User: The target is a CENP-V/GFA domain-containing protein.

Target sequence: MEYKGSCHCGKITFIAQGELTEALSCNCSICQKKGSLLWFLPKSEVEITVEEDAQATYQFNKHVIEHHFCKDCGIHPYAIGTDPKGISICAINVRCIDNLDLESIKINHFDGRSV

Starting nanobody: EVQLVESGGGLVQPGGSLRLSCAASGFTLYMYFMSWVRQAPGKGLEWIGRILASGSLDYNPSLKSLVTISRDNSKNTLYLQMNSLRAEDTATYYCARENIYDGRPFGEFDIWGQGTTVTVSS

Computed backbone of the complex, before any changes:
Amino acid sequence: MEYKGSCHCGKITFIAQGELTEALSCNCSICQKKGSLLWFLPKSEVEITVEEDAQATYQFNKHVIEHHFCKDCGIHPYAIGTDPKGISICAINVRCIDNLDLESIKINHFDGRSV
Amino acid sequence: EVQLVESGGGLVQPGGSLRLSCAASGFTLYMYFMSWVRQAPGKGLEWIGRILASGSLDYNPSLKSLVTISRDNSKNTLYLQMNSLRAEDTATYYCARENIYDGRPFGEFDIWGQGTTVTVSS
């Protein structure tokens, strides 16, 4: 199934292919501040389009997760993690998906600070 | 205590099928990336694939046609279905947990099971 989304101003868009039945709500340090609801899928299943110079990237700790956001509207539509073998996983913020009924998906809540 | 226990290994004929189980205790399985990894005798570790926290699947391309990963969240159990088994699939099969929280790198396993042995022989 195809899911389309964007940041608020539309300068970052994505098309994701997959089955979206669950998303993760995590209260770890960055996730709590972003308020993102995460859908993980192989990066090969996501097409991302960014207008020239519209995107910035934040990384911290070991610099293995790329937190991408729109410089103009501040929205964080997705993040990319790549393992040492070069395999990339995309974390889509489902709040950025167009016309998504969030009540149609299961939100799994995880307290990342307690584990 | 956090624990992973594999089962379902054994002797199987070439061309046969086998389903392995990985029972998780002490943590909620669907909150993590969970992988299957195998090690043939005298060889290094070979990553088979993983199920991501939101349920998406990510396979080693060379094994994708031979295996299916699934989970049963109500039983806190991960599964590996293997079909059309060959002698080269003889290995010890492990499940392993990826802790993906607080900016931790993908592909690092913090918890391993003890393994279950699959022997493919006529």

Advisor: Every structure and every effect on binding described here comes from computation, not experiment.

User: Estimate whether S56E/D102Y/F106G in the nanobody improves, impairs, or maintains binding.

Advisor: It likely impairs binding severely. In the starting binder, S56 hydrogen-bonds to the backbone of target F40, the D102 backbone bonds to target N61, and F106 rests on target I65, G81 and I89. The mutant has no reliable bound structure. Glycine removes a whole hydrophobic ring, a plausible cost, but any of the three substitutions could be responsible.

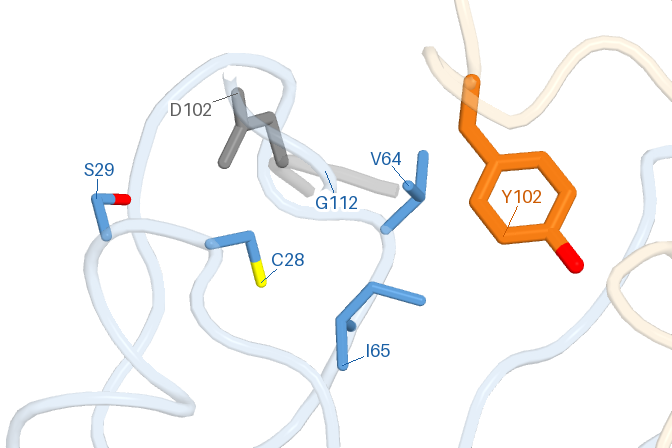
D102Y is overlaid on the earlier pose, with the old side chain gray, the new one orange, and target C28, S29, V64 and I65 blue. The close-ups each come from a single predicted structure, whose polar contacts are dashed; only those that persist from model to model count as bonds in the text.

User: Which direction does affinity move with F33I/G107H?

Advisor: Sharply downward, by prediction. Binder F33 lies against target F40 and I89, while binder G107 just grazes target D83. The mutant cannot be placed with confidence. Isoleucine may cover less of the hydrophobic patch, or histidine may need room that glycine does not.

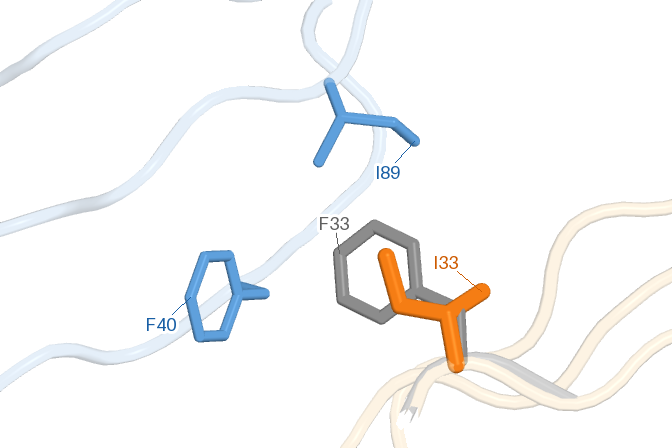
F33I is superimposed on the earlier pose beside target F40 and I89.

User: How does S54N/D102Y/P105R alter the way the binder recognises the target?

Advisor: Predicted recognition worsens greatly. Binder S54 touches target W39 and bonds to the F40 backbone, binder D102 bonds to target N61, and binder P105 meets target K62 and V64. No dependable pose shows what replaces these contacts. All three side chains grow, so crowding is possible, as is a looser CDR3 loop without its proline.

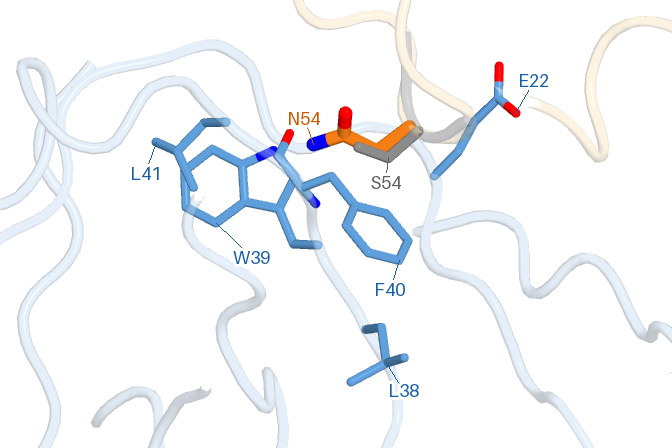
S54N is laid onto the earlier pose near target E22, W39, F40 and L41.

User: I only have budget for mutants that improve binding. Does Y30Q/F106L qualify?

Advisor: It qualifies; predicted binding goes up, making this the best design so far. In CDR1, Y30 leans on target N108, whereas Q30 hydrogen-bonds to both N108 and E22. In CDR3, L106 keeps target G81 and I89 and trades I65 for T82 and D83. Binder Y101 also gains target V115. An amide may suit those polar partners better than a ring, though neither substitution can be credited alone. Both carry forward.

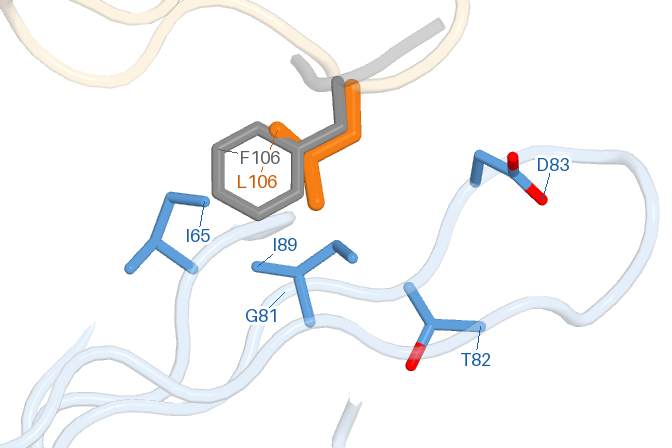
F106L is shown with target I65, G81, T82, D83 and I89.

User: M31K/I100V/L106V on top of that: good idea or bad idea for binding?

Advisor: Bad idea, going by the predictions; binding drops steeply. Binder M31 contacts target N108 and F110, I100 contacts target F40, and L106 covers target G81 to D83 and I89. The mutant's placement is uncertain. Putting a charge beside F110 while shortening two hydrophobic side chains could weaken several patches at once.

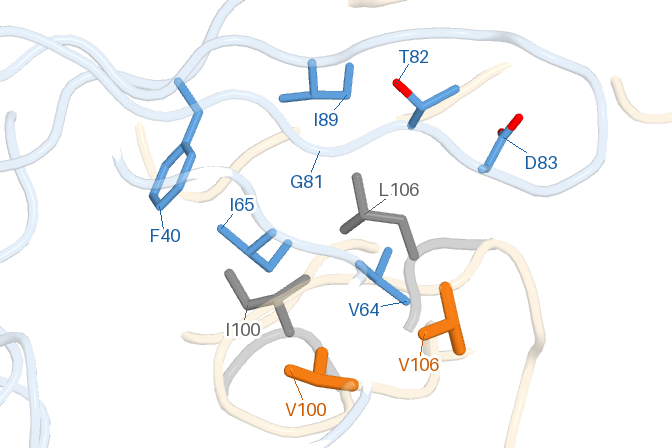
L106V and I100V are overlaid on the earlier pose with target F40, G81, T82, D83 and I89.

User: Is binding preserved, improved, or reduced following Q30R/M31Y/R104F?

Advisor: Greatly reduced, as modelled. Beforehand, binder Q30 bonds to target E22 and N108, M31 sits on target N108 and F110, and R104 only skims target I65 and V115. Afterwards, no convincing complex emerges. Bulkier CDR1 residues might disturb the fit, but their effect cannot be separated from that of R104F.

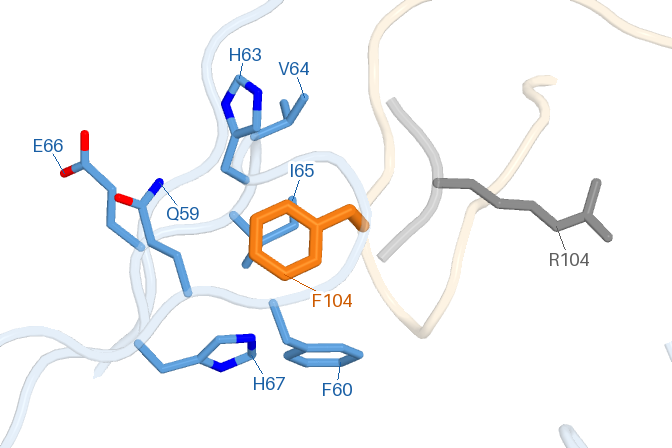
R104F is superimposed on the earlier pose beside target Q59, F60, V64 and I65.

User: Would you estimate that D58N improves, impairs, or maintains binding?

Advisor: It likely maintains it. In CDR2, D58 touches target P42, while N58 touches target I87. Binder S56 gains target P42 but loses L41 and its bond to the F40 backbone, and binder S54 leaves target W39. The negative charge at 58 therefore seems dispensable. With no clear gain, the best design so far keeps D58.

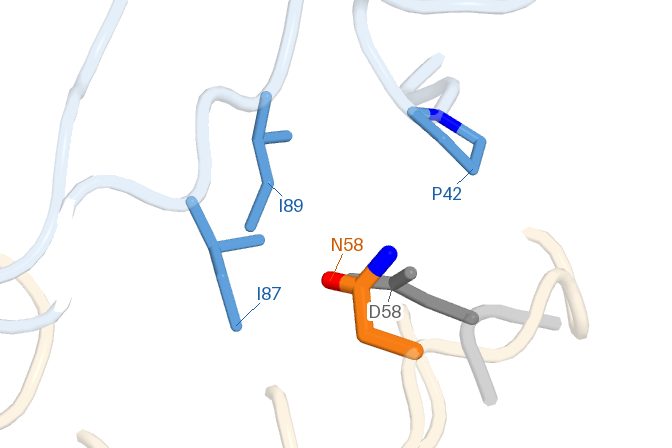
D58N is shown with target P42, I87 and I89.

User: Which way does affinity go with S54W?

Advisor: Far downward, in the prediction. The binder's small S54 fits beside target W39 and hydrogen-bonds to the F40 backbone. The tryptophan mutant has no trustworthy pose. It lacks serine's hydroxyl and is probably too large to sit so near the target's main chain.

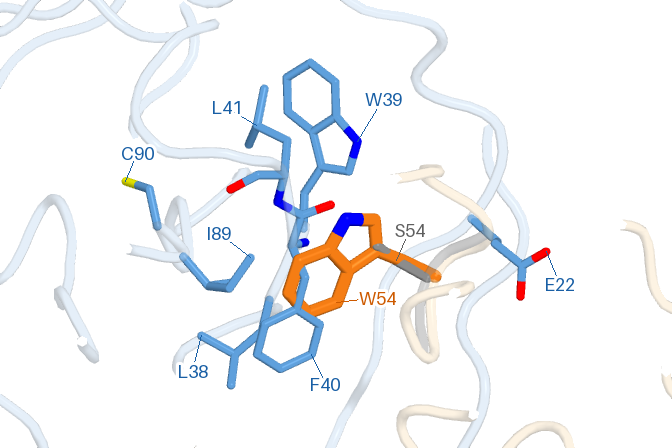
S54W is laid onto the earlier pose among target L38, W39, F40 and L41.

User: What does F33S do to recognition of the target?

Advisor: Recognition is predicted to worsen markedly. Binder F33 spans target F40 and I89, and with serine there the binding mode becomes uncertain. A short polar side chain presumably cannot cover these hydrophobic residues. Because this substitution comes alone, it points to position 33 more directly than F33I/G107H does.

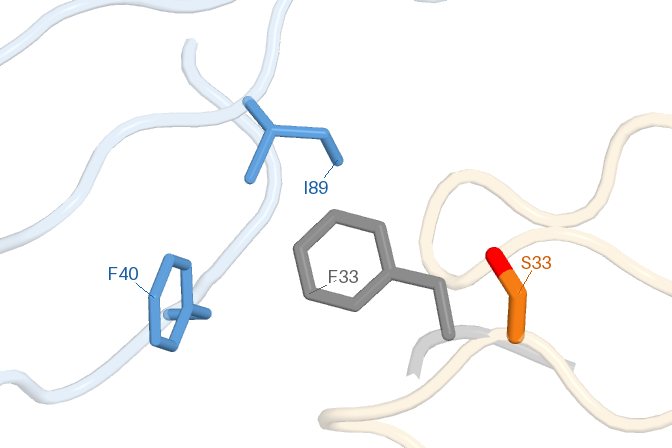
F33S appears beside target F40 and I89.

User: I can only pay for improvements. Does R50L make the cut?

Advisor: It doesn't; expected binding falls a long way. R50 in CDR2 forms a salt bridge with target D83 and lies against I89. The mutant has no reliable placement. Leucine could offer hydrophobic contact but cannot pair with a carboxylate, which suggests that arginine's charge and reach matter here.

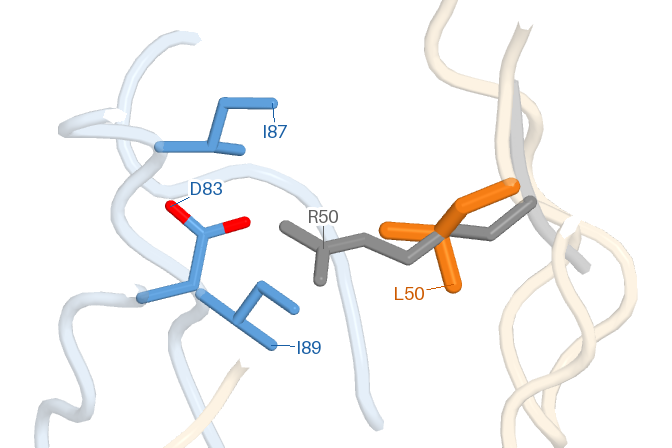
R50L is shown with target D83, I87 and I89.

User: And L52H, good or bad idea for binding?

Advisor: Bad idea, as computed; binding drops heavily. Binder L52 nestles among target F40, L41 and I89, an entirely nonpolar group. The new contacts cannot be established, but burying histidine's polar ring there would probably cost hydrogen bonds to water without replacing them.

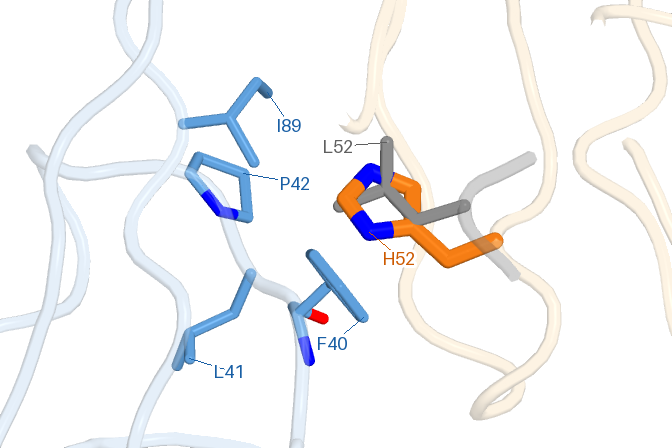
L52H appears with target F40, L41, P42 and I89.

User: After A53I, is binding preserved, improved, or reduced?

Advisor: Improved, by prediction, so A53I joins Y30Q/F106L in the best design so far. Both alanine and isoleucine contact target F40, and the larger side chain may cover its ring more fully. Meanwhile, binder S54 loses target W39, and binder S56 loses target L41 and its bond to the F40 backbone. The contacts alone thus do not explain the gain.

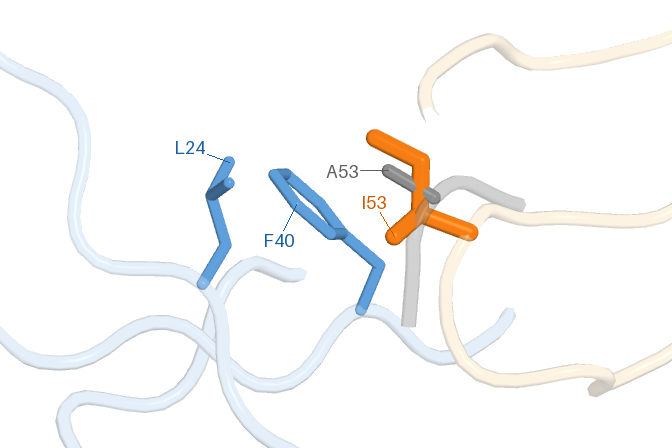
A53I is shown beside target L24 and F40.

User: Estimate whether M31T/F33Y improves, impairs, or maintains binding.

Advisor: It likely impairs it substantially. Binder M31 rests on target N108 and F110, and binder F33 on target F40 and I89. No credible pose is available for the mutant. Threonine may lack methionine's reach, or tyrosine may push a hydroxyl into nonpolar surroundings; the pair leaves this unresolved.

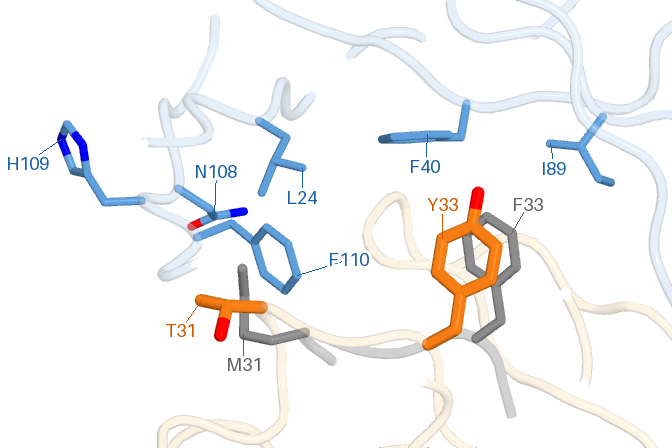
M31T and F33Y appear with target L24, F40, I89, N108 and F110.

User: Where does affinity move with N99L?

Advisor: Predicted affinity moves steeply downward. N99 in CDR3 makes only glancing contact with target V115, and the mutant cannot be positioned reliably. So slight a contact does not explain the loss. An effect on the loop's shape is one possibility.

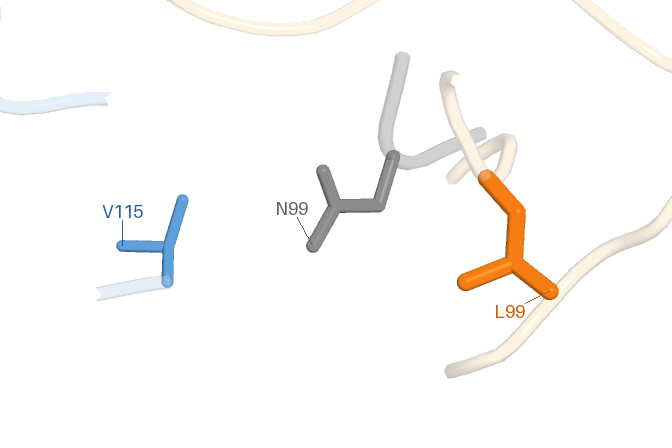
N99L is overlaid on the earlier pose near target V115.

User: How does Y101V/L106K change recognition?

Advisor: Modelled recognition becomes much worse. Binder Y101 reaches target C26, F110, G112 and V115, while binder L106 covers target G81 to D83 and I89. The mutant's contacts are uncertain. Valine probably cannot span tyrosine's broad footprint, and although lysine might in principle pair with target D83, nothing here shows such a benefit.

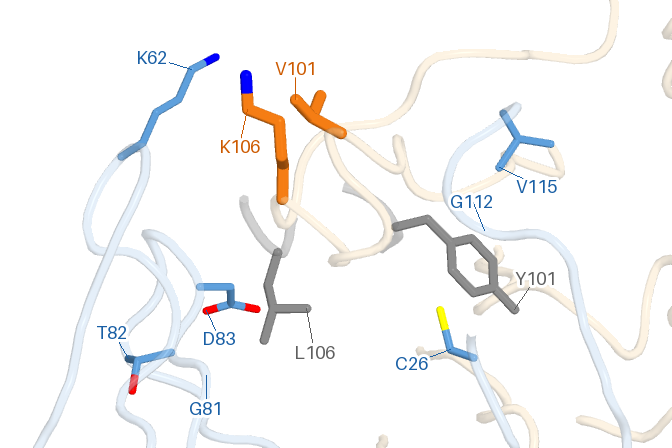
Y101V and L106K are laid onto the earlier pose with target C26, G81, D83, G112 and V115.

User: My budget covers only better binders. Does I53T/D58V/N99Y qualify?

Advisor: It does; computed binding rises, and all three enter the best design so far. Binder T53 retains only a light touch on target F40. However, V58 settles against target P42 and I87, which D58 only skims, and Y99 meets target F110. Binder M31, S56 and I100 gain target L24, P42 and F40, respectively. Binder Y101 loses target G112 and V115, and R104 loses a bond to the V115 backbone.

The new nonpolar contacts may outweigh the losses, with tyrosine perhaps offering an aromatic contact that leucine at 99 cannot. No substitution is isolated, though.

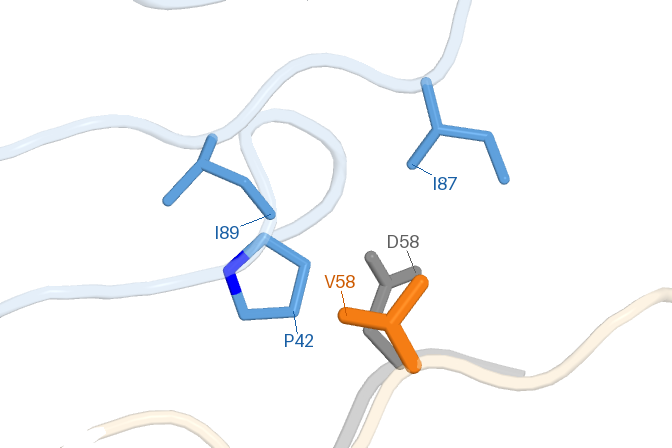
D58V is shown with target P42, I87 and I89.

User: L57H/R104L/L106T: good idea or bad idea for binding?

Advisor: Bad idea, according to the prediction; binding drops sharply. The binder shifts, and L104 now presses against target F40, I65, A79 and A91, whereas R104 only brushes V64 and I65. T106 gives up leucine's close fit and merely grazes target D83 and P84. Position 57 stays marginal beside target P42.

Binder I100 gains target F110 and Y101 bonds to target N61, but binder M31, F33 and Y99 lose target L24, I89 and F110, respectively. The new contacts apparently fail to repay those displaced.

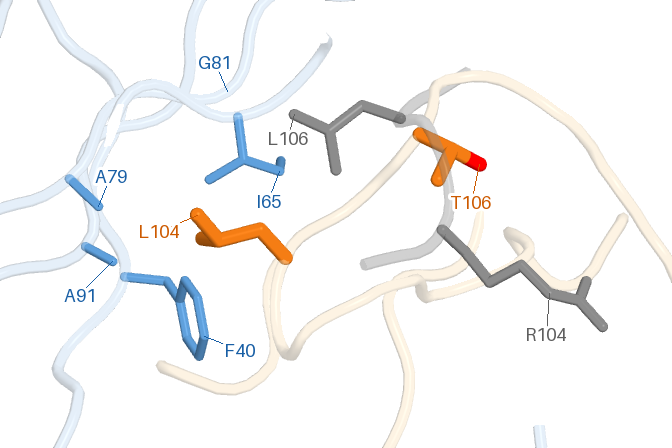
R104L and L106T appear with target F40, I65, A79, G81 and A91, with the old binder laid onto the new pose.

User: Which design is best overall, and what does this target want from a binder?

Advisor: The best carries Y30Q/A53T/D58V/N99Y/F106L relative to the start. Its predicted binding is far better, with moderate confidence in the modelled interface.

Final sequence: EVQLVESGGGLVQPGGSLRLSCAASGFTLQMYFMSWVRQAPGKGLEWIGRILTSGSLVYNPSLKSLVTISRDNSKNTLYLQMNSLRAEDTATYYCAREYIYDGRPLGEFDIWGQGTTVTVSS

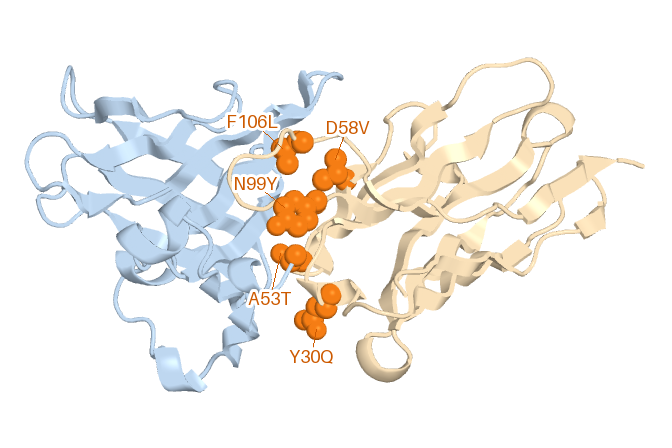
The whole complex shows the target in pale blue, the binder in pale orange, and side chains that differ from the start as orange spheres.

The predictions favor hydrophobic cover over target F40 and I89 from binder F33 and L52, supported by two polar anchors: R50 paired with target D83, and a small S54 bonded to the target's F40 backbone. Single substitutions support each of these four choices.

Around that core, the evidence comes mostly from combined substitutions. It favors glutamine at binder position 30 facing target E22, valine at 58 against target P42 and I87, leucine at 106 along target G81 to D83, and binder M31, Y99 and Y101 around target F110. At 53, isoleucine helps on its own, while threonine is supported only in combination.

The predictions argue against serine at 33, histidine at 52, bulk at 54, losing the charge at 50, and leucine at 99. Shrinking 101, placing small or charged residues at 106, and D102Y also warrant caution, although each appears only alongside other substitutions.